Biochemist: This site on a virion structural protein is rich in carboxylates and small polar groups, with little exposed hydrophobic surface. How does an antibody Fv compete with water for it? Here are the sequences, each chain numbered sequentially.

Target: MANSFKLKTFDGSSTAANTDMTIYTCPASTEATIIGMSIANITTSQITVDVKVENNDGDNIFIIRDAPIPSGGTLIPVGGDQKLVLEASDLVKVQSDTANSADTALSVLEIS

Starting Fv: VH: QVQLQESGPGLVKPSETLSLTCTVSGGSINNKFLSWIRQPPGKGLEWIGYILDSNYTYYNPSLKSRVTISVDTAKNQFSLNLNSVTAADTAVYYCARQGERLSPSRKNGRAMGVWGQGTPVTVSS VL: DIVMTQSPLSLPVTPGEPASMSCRSSQSLVRRSGKNVLDWYLQKPGQSPQLLIYLASNLVSGVSDRFSGSGSGTNFTLKISRVEAEDVGVYYCMQNYDPPYTFGPGTKVDIK

The predicted pose of the binder on its target:
Amino acid sequence: MANSFKLKTFDGSSTAANTDMTIYTCPASTEATIIGMSIANITTSQITVDVKVENNDGDNIFIIRDAPIPSGGTLIPVGGDQKLVLEASDLVKVQSDTANSADTALSVLEIS
Amino acid sequence: QVQLQESGPGLVKPSETLSLTCTVSGGSINNKFLSWIRQPPGKGLEWIGYILDSNYTYYNPSLKSRVTISVDTAKNQFSLNLNSVTAADTAVYYCARQGERLSPSRKNGRAMGVWGQGTPVTVSS
Amino acid sequence: DIVMTQSPLSLPVTPGEPASMSCRSSQSLVRRSGKNVLDWYLQKPGQSPQLLIYLASNLVSGVSDRFSGSGSGTNFTLKISRVEAEDVGVYYCMQNYDPPYTFGPGTKVDIK
């Protein structure tokens, strides 16, 4: 059993509008706890974002849907006392209504 | 609607690299698990690996570091390279993609809903 | 790796009669959601495999309702309520629970 803290980042500056950004894929034989997640608007206009978890067992769940982020703003979908637990092959995804608009950072504890 | 077609040489010499391409038509390769599977003559199916989003890969450890799967988004294609082949690599090779929605409730699994026709590859001198 | 086994390996059938086959996994395929990540494929003679059932019991749209899947944990069953000539082929179970994904050896269904 190994415990590893990881930072996962996604540079959103080359992603088309309304296109899923896969931030994290939980590795094989691994359980993961998302400790924190931030999404920064890197444009000069308001954007809206979705955050979802796509589970390997068929559940696809929005954590956040159509959330506005003002210019210069940041959204914190996971933080504080809220934890999100993933099993192997589960995905964390972000989508923005605006091309080239959103950078994501994700702090993870992986247990394998 | 969505169709997958494998292409590549049917004969490969031992120790060389097997290279196959899967062309996807009638649908997108984006945000879908893209897989390669093989079936030796008269035998069962062996999963080779997948790629997601052009860069996240997992390869069957039984093939060790001989496998590379890659995506060409512009051509809507994904490819398999298998290095240092031997006669044991003789098989029909299939490409497959994660299916479209398998349930109207958004409860999709990772099942391979769309398969190519398969392409036979023989490894021989 | 998760080892999959199937029985019987050969299943002669009579058209119009029911048929049943089983699949076992070397470890549980149950996710914390309660779902079992096991798929069933049919490979008809000379054809590529086709997906029949996903997540143990869900019938793919367009597949005859004569097929049903059941089971949990390490034991799974595929049933055909009334066998037809077009059902001939090899039936594979596959665990999609943890990579590397693995298939069972297949149950070959033939008309007697």
């Amino acid at each position: 059993m190994a415990n590893s803290f990881k930072l996962k980042t996604f540079d959103g500056s080359s992603t088309a509008a309304n296109t899923d950004m896969t931030i994290y894929t939980c590795p094989a034989s691994t359980e993961a706890t998302i400790i924190g997640m931030s999404i920064a608007n890197i444009t000069t206009s308001q954007i809206t974002v979705d955050v979802k978890v796509e589970n390997n067992d068929g559940d696809n769940i929005f954590i956040i849907r159509d959330a506005p982020i003002p210019s210069g703003g940041t959204l914190i979908p996971v933080g504080g006392d809220q934890k999100l637990v993933l099993e192997a092959s589960d995905l964390v995804k972000v989508q923005s209504d605006t091309a080239n608009s959103a950078d994501t950072a994700l702090s993870v504890l992986e247990i394998s | 609607q969505v169709q997958l077609q494998e292409s590549g040489p049917g004969l490969v010499k031992p120790s060389e690299t097997l290279s196959l391409t899967c062309t996807v038509s009638g649908g997108s390769i984006n945000n879908k698990f893209l897989s390669w599977i093989r079936q030796p003559p008269g035998k069962g199916l062996e999963w080779i690996g997948y790629i997601l989003d052009s860069n996240y890969t997992y390869y069957n450890p039984s093939l060790k570091s001989r496998v590379t799967i890659s995506v060409d988004t512009a051509k809507n294609q994904f490819s398999l390279n298998l290095n240092s082949v031997t006669a044991a690599d003789t098989a029909v090779y299939y490409c497959a993609r994660q299916g479209e929605r398998l349930s109207p409730s958004r409860k999709n699994g990772r099942a391979m809903g769309v398969w190519g026709q398969g392409t036979p590859v023989t490894v021989s001198s | 790796d998760i080892v999959m086994t199937q029985s019987p390996l050969s299943l002669p059938v009579t058209p119009g009669e029911p048929a049943s086959m089983s699949c076992r996994s070397s470890q549980s395929l149950v996710r914390r959601s309660g779902k079992n990540v096991l798929d069933w494929y049919l490979q008809k003679p000379g054809q590529s495999p086709q997906l029949l059932i996903y997540l143990a019991s869900n019938l793919v749209s367009g597949v005859s309702d004569r097929f049903s899947g059941s089971g949990s944990g390490t034991n799974f069953t595929l049933k055909i309520s009334r066998v037809e000539a077009e059902d001939v082929g090899v039936y594979y179970c596959m665990q999609n629970y943890d990579p590397p994904y693995t298939f069972g050896p297949g149950t070959k269904v033939d008309i007697k």

Structural biologist: It must repay the cost of displacing that water with well-placed polar partners and close packing. All structures and outcomes here are unverified computer predictions, not measurements. We compare each design with the parent, the best one so far.

Biochemist: Would lysine in place of heavy-chain Asn108, with alanine in place of light-chain Pro99, raise or lower predicted binding?

Structural biologist: Raise it, most likely, so both carry forward. Like the asparagine, Lys108 only grazes target Gly58, now also brushing Asn60. Ala99 touches target Ala28 more lightly than proline does, and heavy-chain Arg110 loses a hydrogen bond to target Asn56. These contacts don't explain the gain.

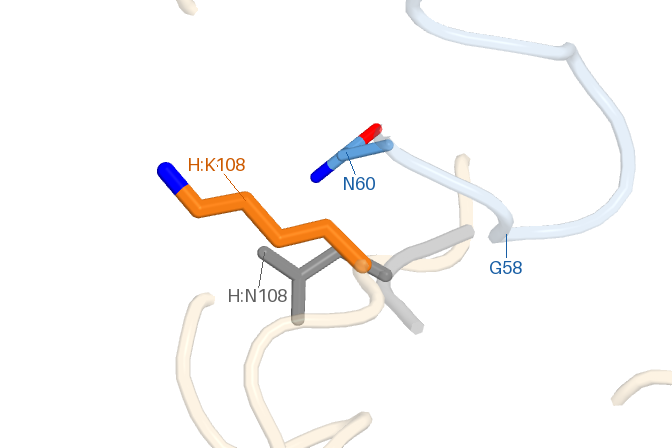
Lysine in place of heavy-chain Asn108 near target Gly58 and Asn60, with the old side chain gray, the new orange and the target blue. Here and below, any dashes link polar atoms that lie close in one sampled model; a bond that most other predictions lack is treated as absent in the text.

Biochemist: Should I expect serine in place of heavy-chain Asp53, alanine in place of light-chain Asp98 and lysine in place of light-chain Tyr101 to change binding?

Structural biologist: Yes, predicted binding is far worse, with no reliable pose. In the parent, these residues hydrogen-bond to target Thr22, Ser29 and Ser89, respectively. Disturbing all three may be too costly, but their effects can't be separated.

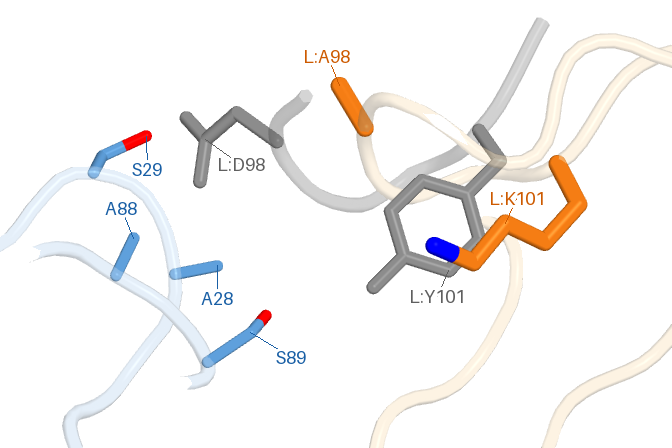
Alanine in place of light-chain Asp98 and lysine in place of light-chain Tyr101, with target Ala28, Ser29, Ala88 and Ser89.

Biochemist: Is a design with tyrosine in place of heavy-chain Leu52, phenylalanine in place of light-chain Arg32 and arginine in place of light-chain Asn96 predicted to bind better?

Structural biologist: Yes, and it becomes the parent. Tyr52, in CDR-H2, keeps leucine's packing on target Leu91 and adds packing and a hydrogen bond to Thr22. Phe32, in CDR-L1, trades a salt bridge with target Glu31 for packing against Glu31 and Val85, still contacting Glu87. Arg96, in CDR-L3, adds hydrogen bonds to target Asn56. Together these seem to outweigh hydrogen bonds lost by light-chain Lys35 and Tyr101.

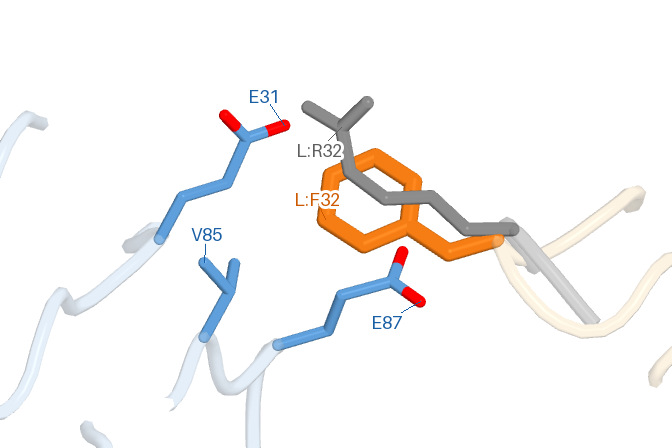
Phenylalanine in place of light-chain Arg32, beside target Glu31, Val85 and Glu87.

Biochemist: Do glycine in place of heavy-chain Tyr50, serine in place of light-chain Arg96 and glutamate in place of light-chain Asp98 compromise recognition?

Structural biologist: Yes, severely in the prediction, which finds no convincing complex. Tyr50 only skims target Ser89, but serine probably can't reproduce arginine's bonds to target Asn56, and glutamate may overshoot target Ser29 despite keeping the charge. Any could contribute.

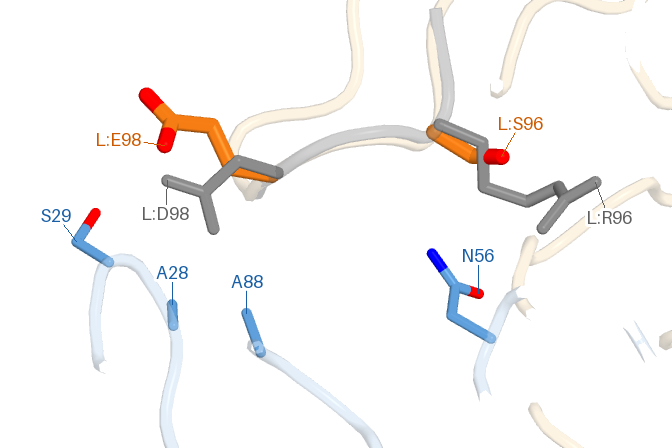
Glutamate in place of light-chain Asp98 and serine in place of light-chain Arg96, overlaid on the parent's pose near target Ser29 and Asn56.

Biochemist: Can you check whether threonine in place of light-chain Ser33 beats the parent?

Structural biologist: It does in the prediction, and it stays. Threonine keeps serine's hydrogen bond to target Asp57 and also packs against that residue. As this is the only replacement, the extra methyl is the likely cause.

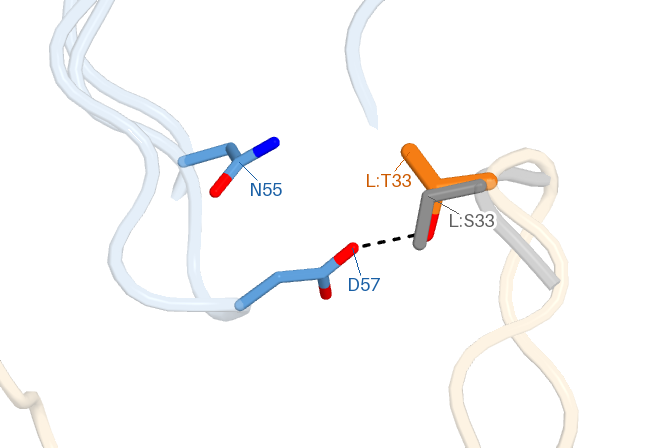
Threonine in place of light-chain Ser33, beside target Asn55 and Asp57.

Biochemist: Would glycine in place of heavy-chain Arg106 be expected to raise or lower binding?

Structural biologist: Probably neither, so the parent stands. Neither residue makes lasting target contact from this CDR-H3 position. Positive charge near an acidic site apparently isn't enough by itself.

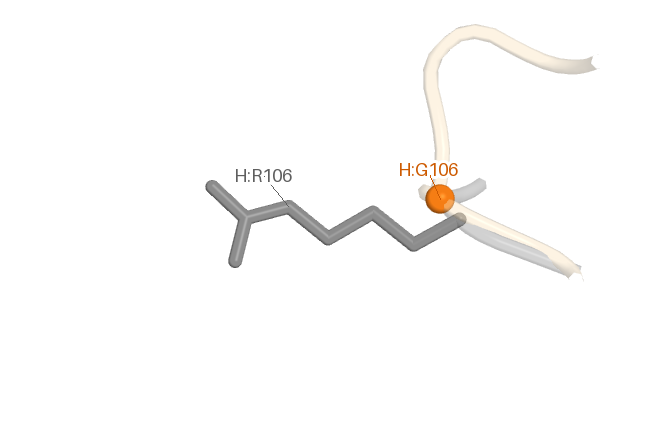
Glycine in place of heavy-chain Arg106, with no target residue close enough to draw.

Biochemist: Should I expect isoleucine in place of heavy-chain Asn30, with glutamate in place of heavy-chain Gln98, to leave binding intact or change it?

Structural biologist: Change it for the better, the prediction says, and both carry forward. Neither position steadily touches the target, before or after. Light-chain Tyr101 regains its hydrogen bond to target Ser89, while light-chain Arg31 loses one to target Ala88's backbone. The effect may be indirect; the contacts leave it unexplained.

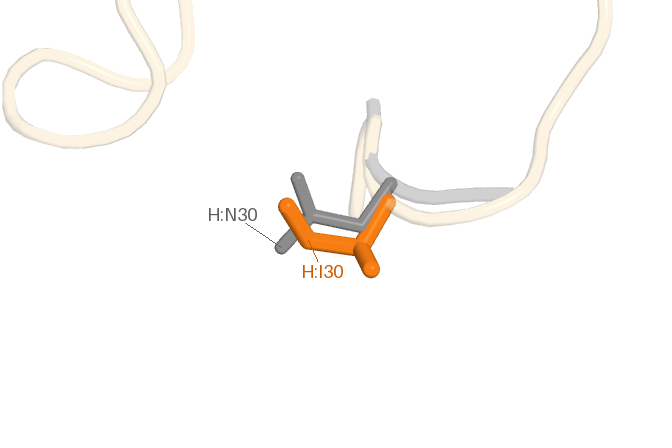
Isoleucine in place of heavy-chain Asn30, with no target residue close enough to draw.

Biochemist: Is glycine in place of heavy-chain Ser105 predicted to make a better binder?

Structural biologist: No, a comparable one, and it isn't kept. Neither residue engages the target. Nearby, heavy-chain Arg106 gains a backbone hydrogen bond to target Asn60 and heavy-chain Lys108 packs on target Glu54, without evident benefit.

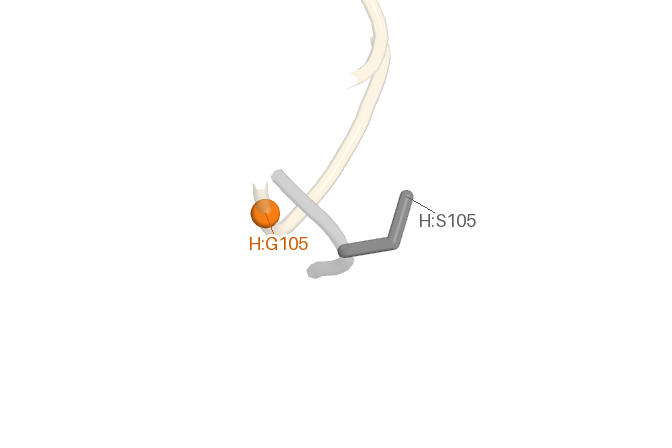
Glycine in place of heavy-chain Ser105, with no target residue close enough to draw.

Biochemist: Does proline in place of both heavy-chain Arg110 and light-chain Val37 compromise recognition?

Structural biologist: Yes, predicted recognition suffers. Arg110, in CDR-H3, hydrogen-bonds to the backbone of target Asn55 and Ser89 and packs on Asn56. Proline, with no hydrogen to donate, loses all of this. Position 37 is marginal either way, so I suspect the arginine, though it isn't isolated.

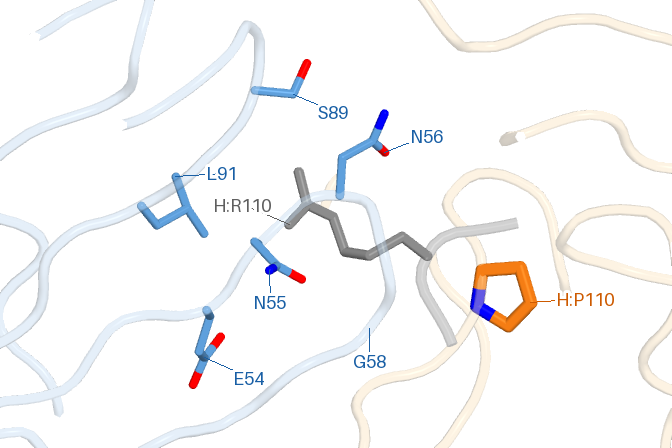
Proline in place of heavy-chain Arg110, near target Asn55, Asn56 and Ser89.

Biochemist: Do histidine in place of heavy-chain Lys32 and serine in place of light-chain Asn36 improve on the parent?

Structural biologist: No, they're predicted to be on par, so the parent stays. Neither position holds a target contact, old or new. Target Ser89 simply exchanges a hydrogen bond from light-chain Tyr101 for one from heavy-chain Arg110.

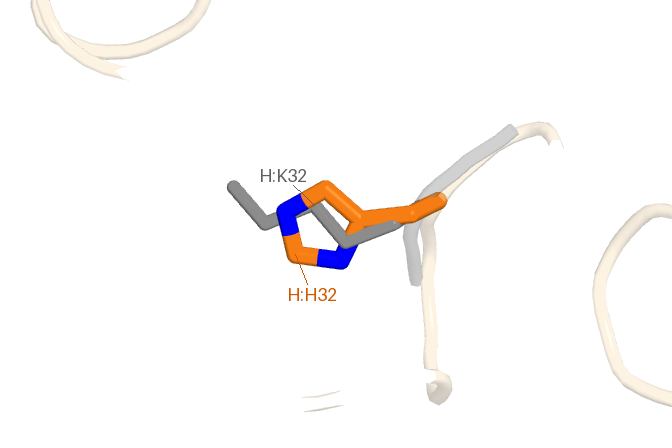
Histidine in place of heavy-chain Lys32, with no target residue close enough to draw.

Biochemist: Would asparagine in place of heavy-chain Tyr56, with threonine in place of light-chain Arg31, raise or lower predicted binding?

Structural biologist: Lower it, most likely. Asparagine retains packing on target Thr25 and adds a hydrogen bond. But Arg31 forms salt bridges with target Asp57, Glu87 and Asp90, whereas short, neutral threonine reaches only Asp57. Leaving that cluster without its countercharge is the plausible cost, although heavy-chain Tyr52 also loses its bond to target Thr22.

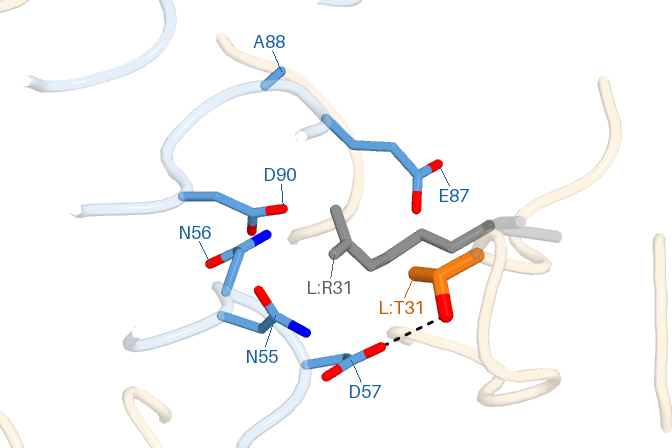
Threonine in place of light-chain Arg31, near target Asp57, Glu87 and Asp90.

Biochemist: Should I expect leucine in place of heavy-chain Tyr58, glycine in place of heavy-chain Arg110 and asparagine in place of light-chain Asp98 to leave binding intact?

Structural biologist: No, predicted binding falls sharply, and no dependable pose emerges. The design removes the ring resting on target Ala28, strips away Arg110's hydrogen-bond donors and neutralizes the partner of target Ser29. Even asparagine's similar shape doesn't rescue this combination.

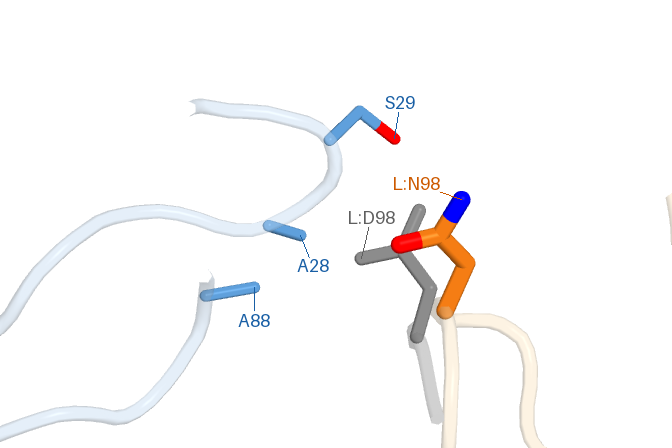
Asparagine in place of light-chain Asp98, overlaid on the parent's pose near target Ala28, Ser29 and Ala88.

Biochemist: Is a design with asparagine in place of heavy-chain Asp53, valine in place of heavy-chain Gly109 and threonine in place of light-chain Val37 predicted to be better?

Structural biologist: No, about equal, so it is set aside. Before and after, position 53 only brushes target Thr22, position 37 skims target Asn56, and position 109 has no steady partner. Heavy-chain Tyr56 gains contacts with target Pro27 and Ala28, perhaps offsetting light-chain Arg31's lost salt bridge to target Asp57.

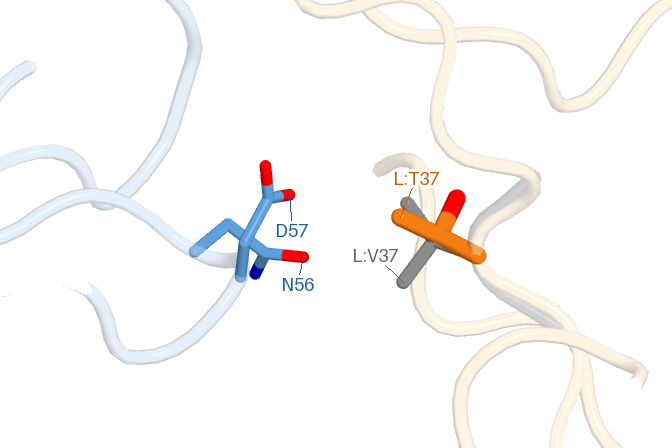
Threonine in place of light-chain Val37, near target Asn56 and Asp57.

Biochemist: Do isoleucine in place of heavy-chain Arg110 and glutamine in place of light-chain Lys35 compromise recognition?

Structural biologist: Yes, heavily in the prediction, leaving the pose unresolved. Isoleucine's side chain can't donate arginine's hydrogen bonds, and glutamine removes a positive charge lying against target Asp57. Both losses may matter.

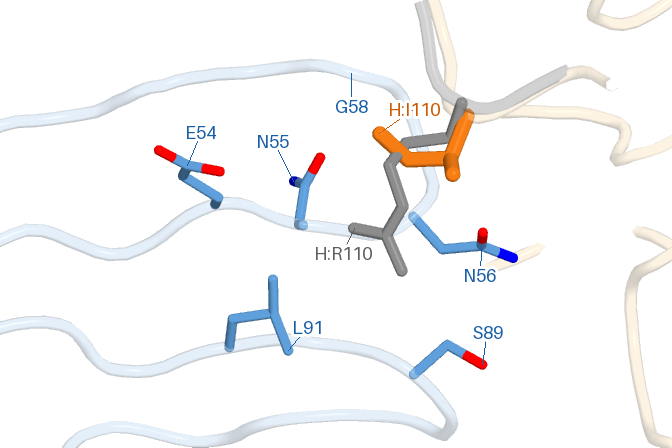
Isoleucine in place of heavy-chain Arg110, overlaid on the parent's pose near target Asn55, Asn56 and Ser89.

Biochemist: Which design is best overall?

Structural biologist: The one carrying heavy-chain Ile30, Tyr52, Glu98 and Lys108 with light-chain Phe32, Thr33, Arg96 and Ala99. It has a confident modelled interface and is predicted to bind far better than the start.

Final Fv: VH: QVQLQESGPGLVKPSETLSLTCTVSGGSIINKFLSWIRQPPGKGLEWIGYIYDSNYTYYNPSLKSRVTISVDTAKNQFSLNLNSVTAADTAVYYCAREGERLSPSRKKGRAMGVWGQGTPVTVSS VL: DIVMTQSPLSLPVTPGEPASMSCRSSQSLVRFTGKNVLDWYLQKPGQSPQLLIYLASNLVSGVSDRFSGSGSGTNFTLKISRVEAEDVGVYYCMQRYDAPYTFGPGTKVDIK

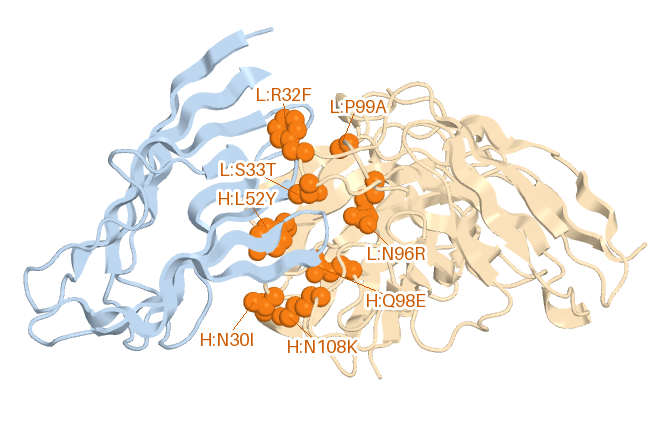
The final complex, target pale blue and binder pale orange, with side chains that differ from the start as orange spheres.

Biochemist: So what does this target want?

Structural biologist: The predictions favor long, positively charged donors with definite partners: light-chain Arg31 at target Asp57, Glu87 and Asp90, light-chain Arg96 at target Asn56, and heavy-chain Arg110 at the target backbone. They favor aromatics where packing is available, with heavy-chain Tyr52 on target Thr22 and Leu91 and light-chain Phe32 on target Val85. Light-chain Thr33 suits target Asp57 by both bonding and packing, and light-chain Asp98 supplies a short acceptor for target Ser29.

Avoid trading those arginines for short or nonpolar residues, or altering light-chain Asp98. Every design doing so is predicted to bind worse, though always with other replacements alongside.